This site asks for two kinds of chemistry at once. Its floor is greasy, with valine, leucine and phenylalanine side chains on neighbouring strands and a tryptophan close by, while its rim is loops and helix ends dotted with acids and arginines. A binder has to cover the floor without stranding polar groups there, and still live with the charges around it.

The target is a DUF4136 domain-containing protein from Gammaproteobacteria bacterium SG8_31, and the sequence here may be just one domain of it.

Target sequence: MRTRRTRRNRPEVLRVRVLFAMLLAMSTSGCTGMQPRYAYVDSVASQSAEQMGRYVLLAEPRGYDDPRALPGYERKRHEKFVVLTHNVLRSAGFQKVESPDEAELVIVLDYGVEADTGAVHAQRTSSVKLIAFDWMAVRDADRRNALWRTHAWMDGSSGGLGRVVPELLEALRPYVGTRTDGAVEVILH

Against it we set a small helical binder of 67 residues.

Starting binder: SSQERAKDLIAKLKKKIAGMNPKEDRVAFAFAKYVLKVLEAVAQGKLPPEKQEKVVTQGEKYFAENF

Here is the predicted structure of the unmutated complex.
């Protein structure tokens, strides 16, 4: 199986640092004097993904075994992201279940900032990823075995995760569990 | 029994999880934790008997393929 070698050059495992100032200008004054902010969304799905709507969400924060180990601010922020993720999934037609034996899908929420490990001061990318597995058919957690994967990201450092993750979740909402033709560009509001 | 096989697998999986770095492969870590939770439900008798065998068999397959 895997060596746990860092996959340092894998773009789908990204950390988040975010730009703040441009979003504030856009939200306070409308569009005058403000450049639009863009996210990119890429989504792939197998044919069988369309038939599986009951899910449990795995939302373990990066670097922690338990969300309760997060500092209070980060824990509250994480809990908000979990609630927003459920809302996105519900709007896309998925149904939350609590019991493992009722779930057709296990959906992983992965969010954070990515930096290219091969570059010293590389551009930082904020990322949100939803990855769905059929728990009863899964052979490993490699992305090649996912039923679908929807990934939203925004390049550059701006704002904090508290702002950017909700924006990325909204950007990926129409694409969850679908197939895009490569990355699509989504205007953030 | 399914419950005893689950208990054995739980012990093995806990050791593997303890050696994982969640920063390096967050998806694999999160999924391993989920499998552990499901196996604990089997070991505690919280699933119907017919589902206990299915879940434990899948857990064994998952473990063999990933560890």

Everything said here about binding, structures and outcomes alike, comes from computed predictions, not from measurements.

In the starting model, the binder's second helix lies over the floor. Its Phe31 and Tyr34 reach target residues such as Val106 and Trp135, while Arg26 and Lys33 pair with target acids Asp110 and Asp65. The third helix runs along the rim, near the target's Trp135, Met136 and Arg139. This is our first working design, and each round changes it and asks whether the prediction improves.

Round one makes two swaps, Ala18Glu on helix 1 and Tyr62Phe on helix 3. Ala18 has no steady contact with the target, and Tyr62 only grazes the target's Val138 and Arg139. With both in place, the binder plausibly binds the target about as well as before, so the working design stays. Glu18 still finds no partner, and Phe62 just brushes Arg139. Two peripheral positions with so little contact probably have little to change.

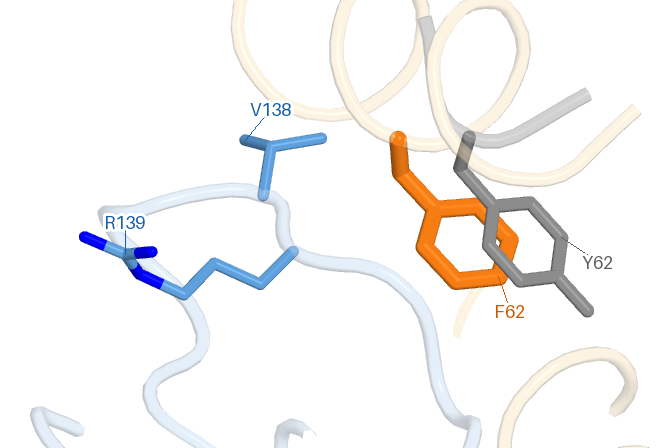
Tyr62Phe beside the target's Val138 and Arg139, with the old side chain in gray, the new one in orange and the target in blue. Only one of the repeated predictions is pictured each time, with dashes for its possible hydrogen bonds; the description keeps to bonds found in a majority of the models.

Round two is Lys51Phe, on helix 3. Lys51 lies against the target's Asp101 and forms a salt bridge with it. The Lys51Phe variant is predicted to lose affinity for the target, and we don't keep it. The model gives Phe51 no reliable placement. A likely reason is charge: phenylalanine cannot replace the salt bridge to Asp101.

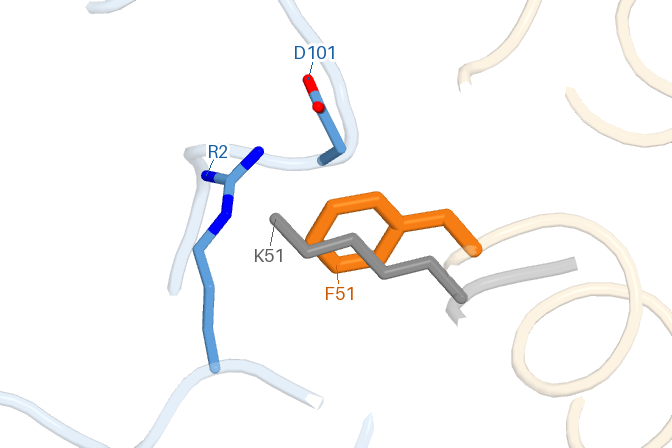
Lys51Phe, drawn with the target's Arg2 and Asp101.

Round three moves to a loop, with Lys23Tyr. Lys23 rests on the target's Gly63. Predicted affinity after the swap: essentially unchanged, so the working design carries on as it was. Tyr23 rests on Gly63 too. Glycine has no side chain to favour one partner over another, which may be why the exchange is neutral.

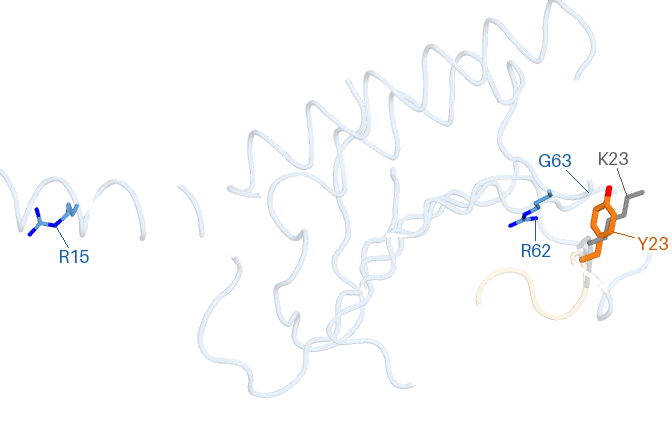
Lys23Tyr, drawn with the target's Arg15, Arg62 and Gly63.

Round four is Val55Ile on helix 3, where Val55 makes only slight contact with the target's Trp135. With isoleucine in place, the binder plausibly binds the target about the same, and the swap is not carried forward. Ile55 does settle more firmly against Trp135, but Phe29 loses its contact with the target's Asp65. The extra carbon seems to buy too little to matter.

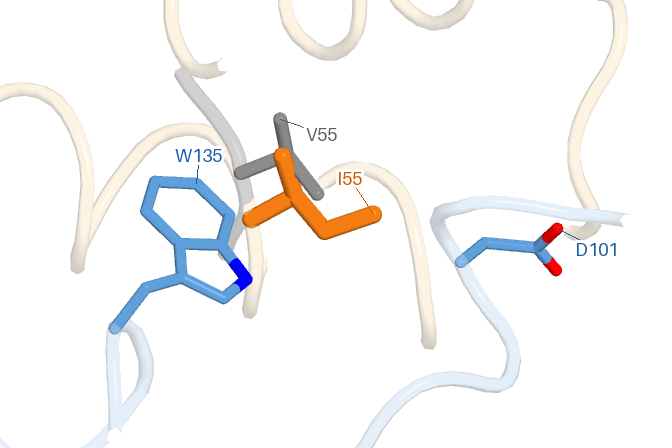
Val55Ile, drawn with the target's Asp101 and Trp135.

Round five goes to the middle of helix 2, with Tyr34Gln. Tyr34 lies across the target's Val56, Leu58, Val106 and Trp135. The Tyr34Gln variant is predicted to lose affinity, so tyrosine stays. Gln34 has no dependable position in the model. Glutamine is polar and has no aromatic ring, probably a poor match for such greasy neighbours.

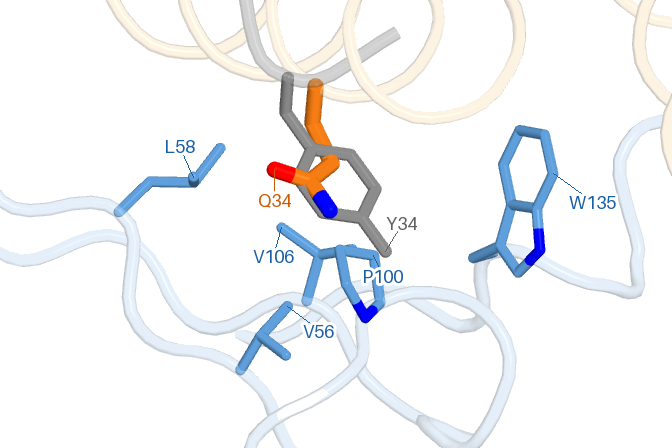
Tyr34Gln, drawn with the target's Val56, Leu58, Pro100, Val106 and Trp135.

Round six is one helical turn away, with Phe31Met. Phe31 covers the target's Val106, Phe133, Trp135 and Val138. Predicted affinity after the swap: about the same, and the working design is unchanged. Met31 keeps Val106 and Phe133 but gives up the other two. It is still a large nonpolar side chain, which may be enough here.

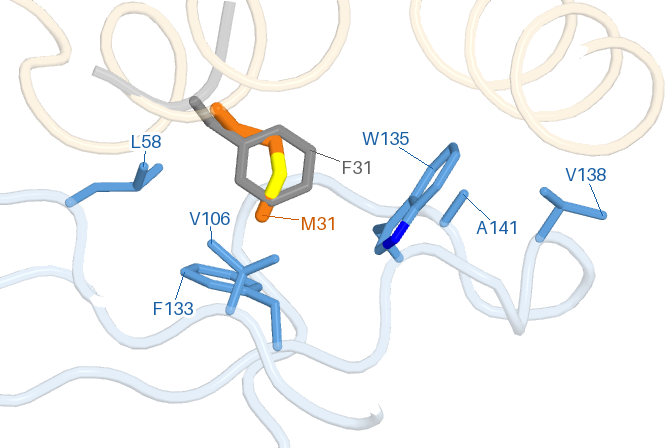
Phe31Met, drawn with the target's Leu58, Val106, Phe133, Trp135, Val138 and Ala141.

Round seven tries Arg26Pro on helix 2. Arg26 has a salt bridge with the target's Asp110, but it also sits near Arg62, a like charge. With proline in place, the binder plausibly binds the target about the same, and we keep arginine. Pro26 still touches Asp110. Perhaps losing the attraction is offset by losing the repulsion from Arg62.

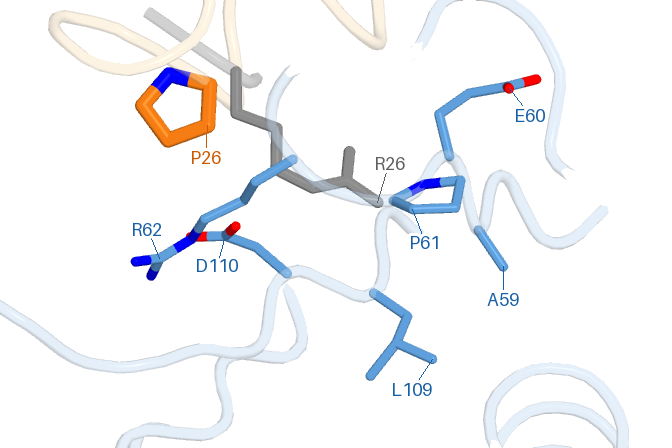
Arg26Pro, drawn with the target's Ala59, Glu60, Pro61, Arg62, Leu109 and Asp110.

Round eight pairs two swaps on helix 2, Ala30Met and Phe31Leu. Ala30 touches the target's Glu60, and Phe31 covers the four residues we met in round six. The double variant is predicted to gain affinity, and it becomes the new working design. Met30 now reaches Val108 as well as Glu60, Leu31 keeps Val106 and Phe133, and Lys33 gains a salt bridge with Glu60. The longer nonpolar side chain at 30 may cover more of the floor, but the two swaps came together, so neither can claim the credit.

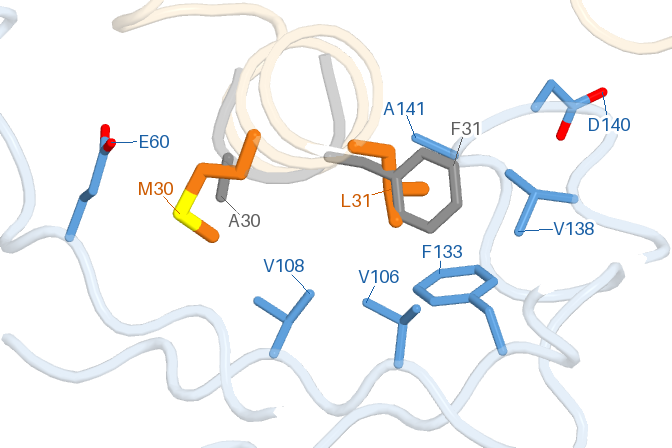
Ala30Met and Phe31Leu, drawn with the target's Glu60, Val106, Val108, Phe133, Val138, Asp140 and Ala141.

Round nine returns to position 34, now with Tyr34Glu. In the working design Tyr34 touches Pro100 as well as Val56, Leu58, Val106 and Trp135. Predicted affinity after the swap: far lower, so tyrosine stays again. Glu34 finds no trustworthy position. A negative charge among these nonpolar side chains is probably costly, and glutamate, like glutamine, has no ring to offer.

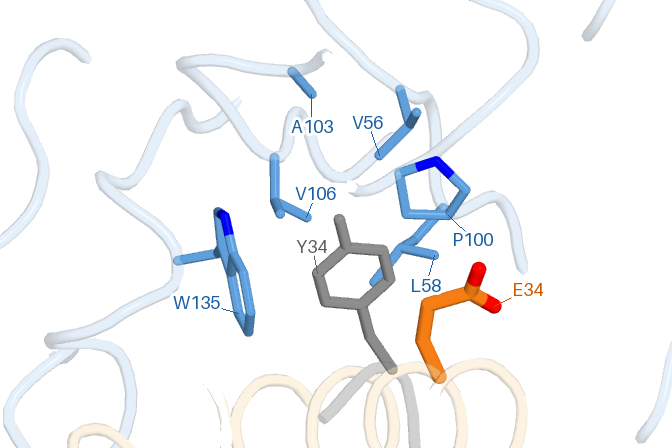
Tyr34Glu, drawn with the target's Val56, Leu58, Pro100, Ala103, Val106 and Trp135.

Round ten is Glu65Trp, near the end of helix 3, where Glu65 lies against the target's Arg139. With tryptophan in place, the binder plausibly binds the target about the same, and glutamate remains. Trp65 leans on Asp140 instead. One rim contact is traded for another, which may explain the even result.

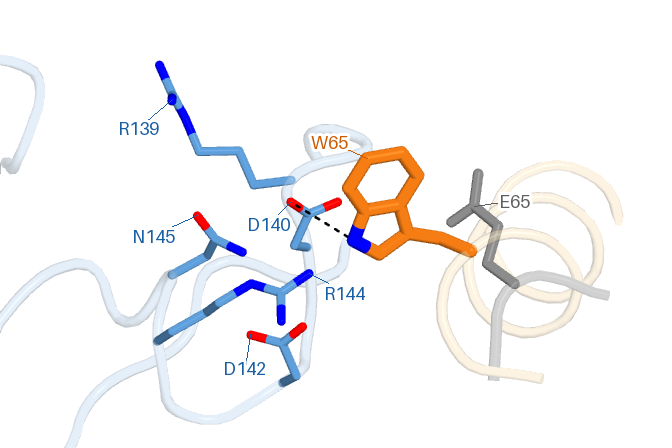
Glu65Trp, drawn with the target's Arg139, Asp140, Asp142, Arg144 and Asn145.

Round eleven puts Lys51Phe back on the table, this time with Met30 and Leu31 present. Lys51 still has its salt bridge with the target's Asp101. Here the Lys51Phe variant is predicted to gain affinity, and it becomes the working design. Phe51 now has a clear position against Pro100, Asp101 and Met136, and Val55 and Pro48 pick up contacts nearby. Nonpolar contact with Pro100 and Met136 may repay the lost charge pair. The same swap failed in round two, so its value depends on the background, though the contacts don't show how.

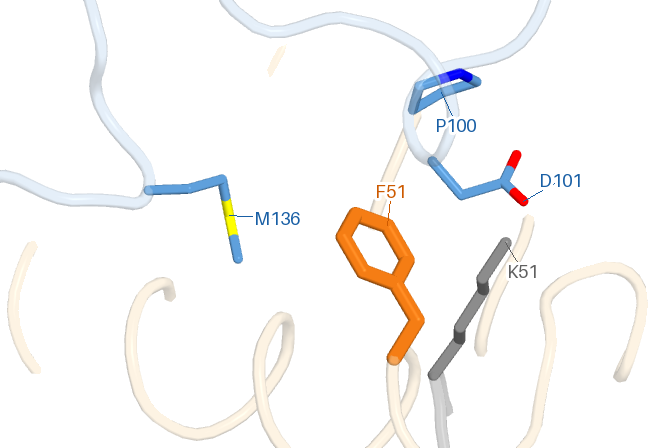
Lys51Phe in the updated design, drawn with the target's Pro100, Asp101 and Met136.

Round twelve combines Pro48Arg, in the loop before helix 3, with Glu65Asp. Pro48 lies on the target's Asp101, and Glu65 now only skims Asp140 and Arg144. Predicted affinity after the pair: reduced, so neither is kept. Arg48 hardly meets Asp101 despite its opposite charge, Asp65 makes only light contacts, and Phe51 loses Met136. Weaker packing around Phe51 may be part of the cost, but the two swaps can't be separated.

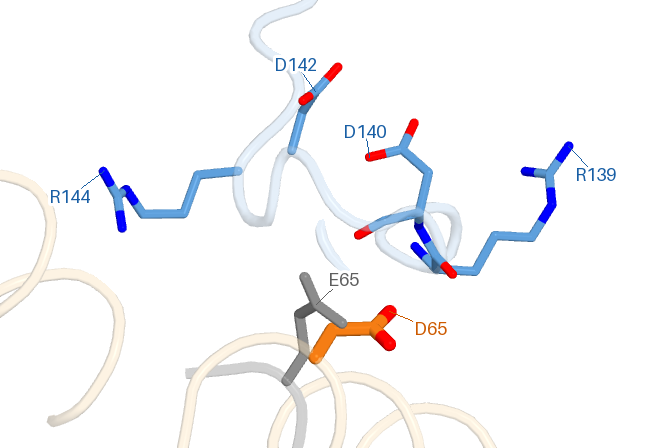
Glu65Asp, drawn with the target's Arg139, Asp140, Asp142 and Arg144.

Round thirteen looks like the gentlest swap so far: Leu47Ile, in the same loop. Leu47 makes only light contact with the target's Ser99 and Asp101. With isoleucine in place, the binder plausibly binds the target far worse, and leucine stays. Ile47 grazes Asp101 alone, while Val27 loses Ile131, Val35 loses Trp135 and Phe51 loses Pro100. The two side chains are equal in size but differ in shape, and that difference may disturb the neighbours.

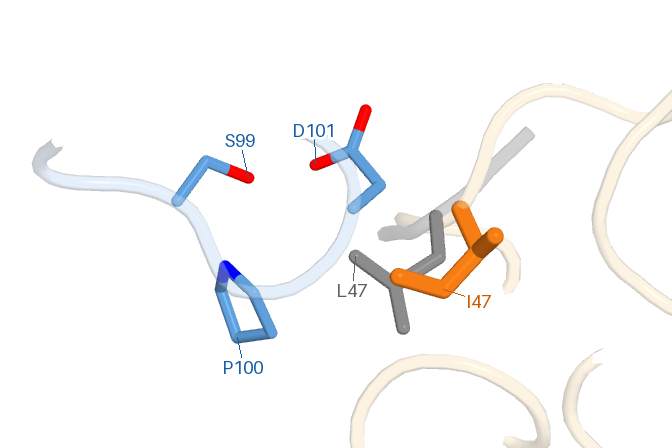
Leu47Ile, drawn with the target's Ser99, Pro100 and Asp101.

Round fourteen is Leu31Met on helix 2. In the current model Leu31 only lightly touches the target's Leu58. The Leu31Met variant is predicted to lose affinity, so leucine is retained. Yet Met31 sits against Val106 and Phe133, which looks like more contact, not less. The contacts don't explain this result.

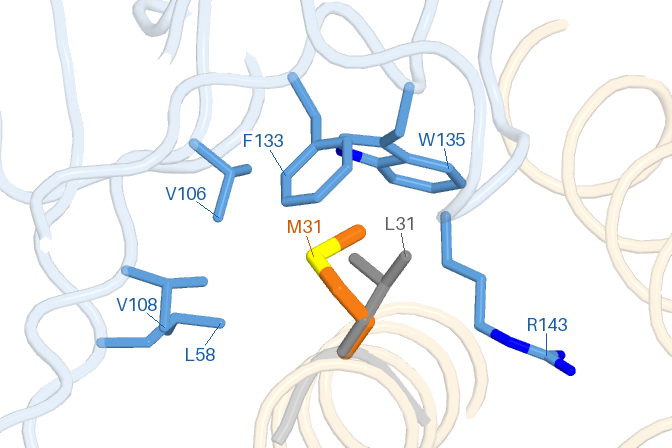
Leu31Met, drawn with the target's Leu58, Val106, Val108, Phe133, Trp135 and Arg143.

Round fifteen makes two swaps, Ala28Leu on helix 2 and Gln58Leu on helix 3. Ala28 has no steady contact, while Gln58 lies on the target's Trp135 and Met136. Predicted affinity after the pair: improved, and both swaps enter the working design. Leu28 reaches Ala141, and Leu58 adds Val138 to the two residues glutamine already touched. Extra nonpolar surface plausibly suits these neighbours, but the gain belongs to the pair.

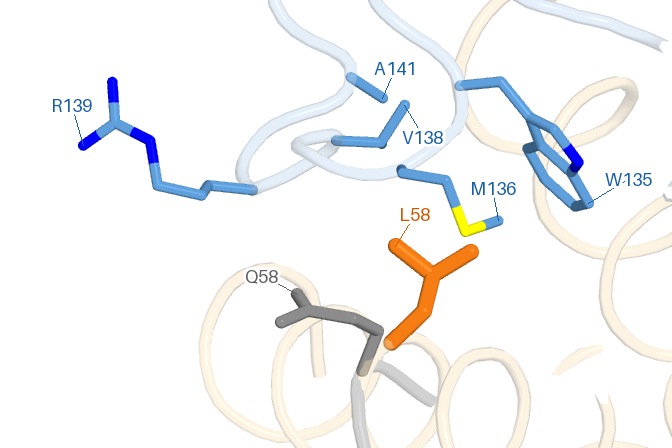
Gln58Leu, drawn with the target's Trp135, Met136, Val138, Arg139 and Ala141.

Round sixteen revisits Tyr62Phe, now on its own. Tyr62 lies against the target's Val138. With phenylalanine in place, the binder plausibly binds the target better, and the swap is carried forward. Phe62, though, only brushes Arg139 and Asp140, so the contacts don't account for the gain.

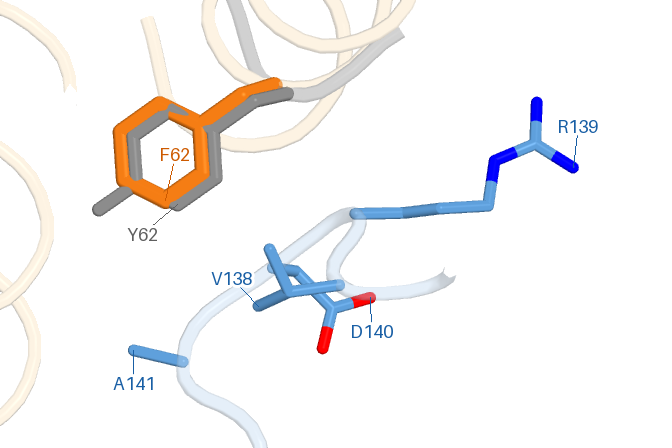
Tyr62Phe in the updated design, drawn with the target's Val138, Arg139, Asp140 and Ala141.

That variant is the best design overall, predicted to bind far better than the starting binder. It carries Leu28, Met30, Leu31, Phe51, Leu58 and Phe62.

Final binder: SSQERAKDLIAKLKKKIAGMNPKEDRVLFMLAKYVLKVLEAVAQGKLPPEFQEKVVTLGEKFFAENF

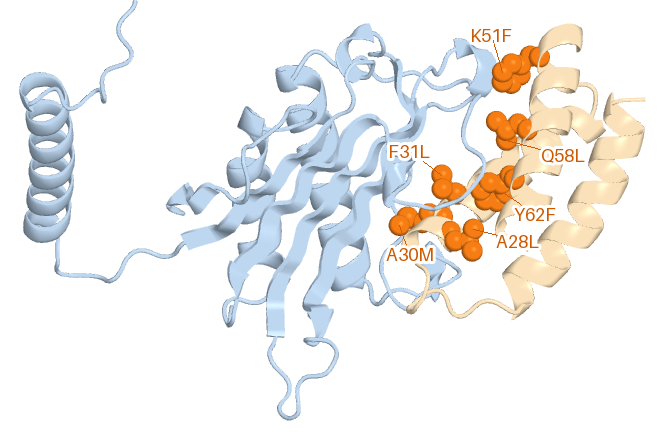
The whole final complex, with the target in pale blue, the binder in pale orange and the side chains that differ from the start as orange spheres.

So what does this target want from a binder? The predictions favor a large aromatic at 34, over Val56, Leu58, Val106 and Trp135; avoid polar and, above all, acidic replacements there. They favor leucine at 47, where even isoleucine is costly. At 51 they favor phenylalanine against Pro100 and Met136, but only once Met30 and Leu31 are in place. At 31, leucine beats methionine in the later design, though methionine matched phenylalanine at the start.

Nonpolar side chains at 28, 30 and 58 look helpful, with the caution that each arrived alongside another swap. Phenylalanine at 62 helps in the later design, for reasons we can't see. Positions 23, 26 and 55 tolerated the swaps tried, and so did 65 with tryptophan. Keeping Pro48 and Glu65 is the safer choice, since changing both together was unfavorable. Above all, cover the greasy floor first, and test a promising swap again when its surroundings change.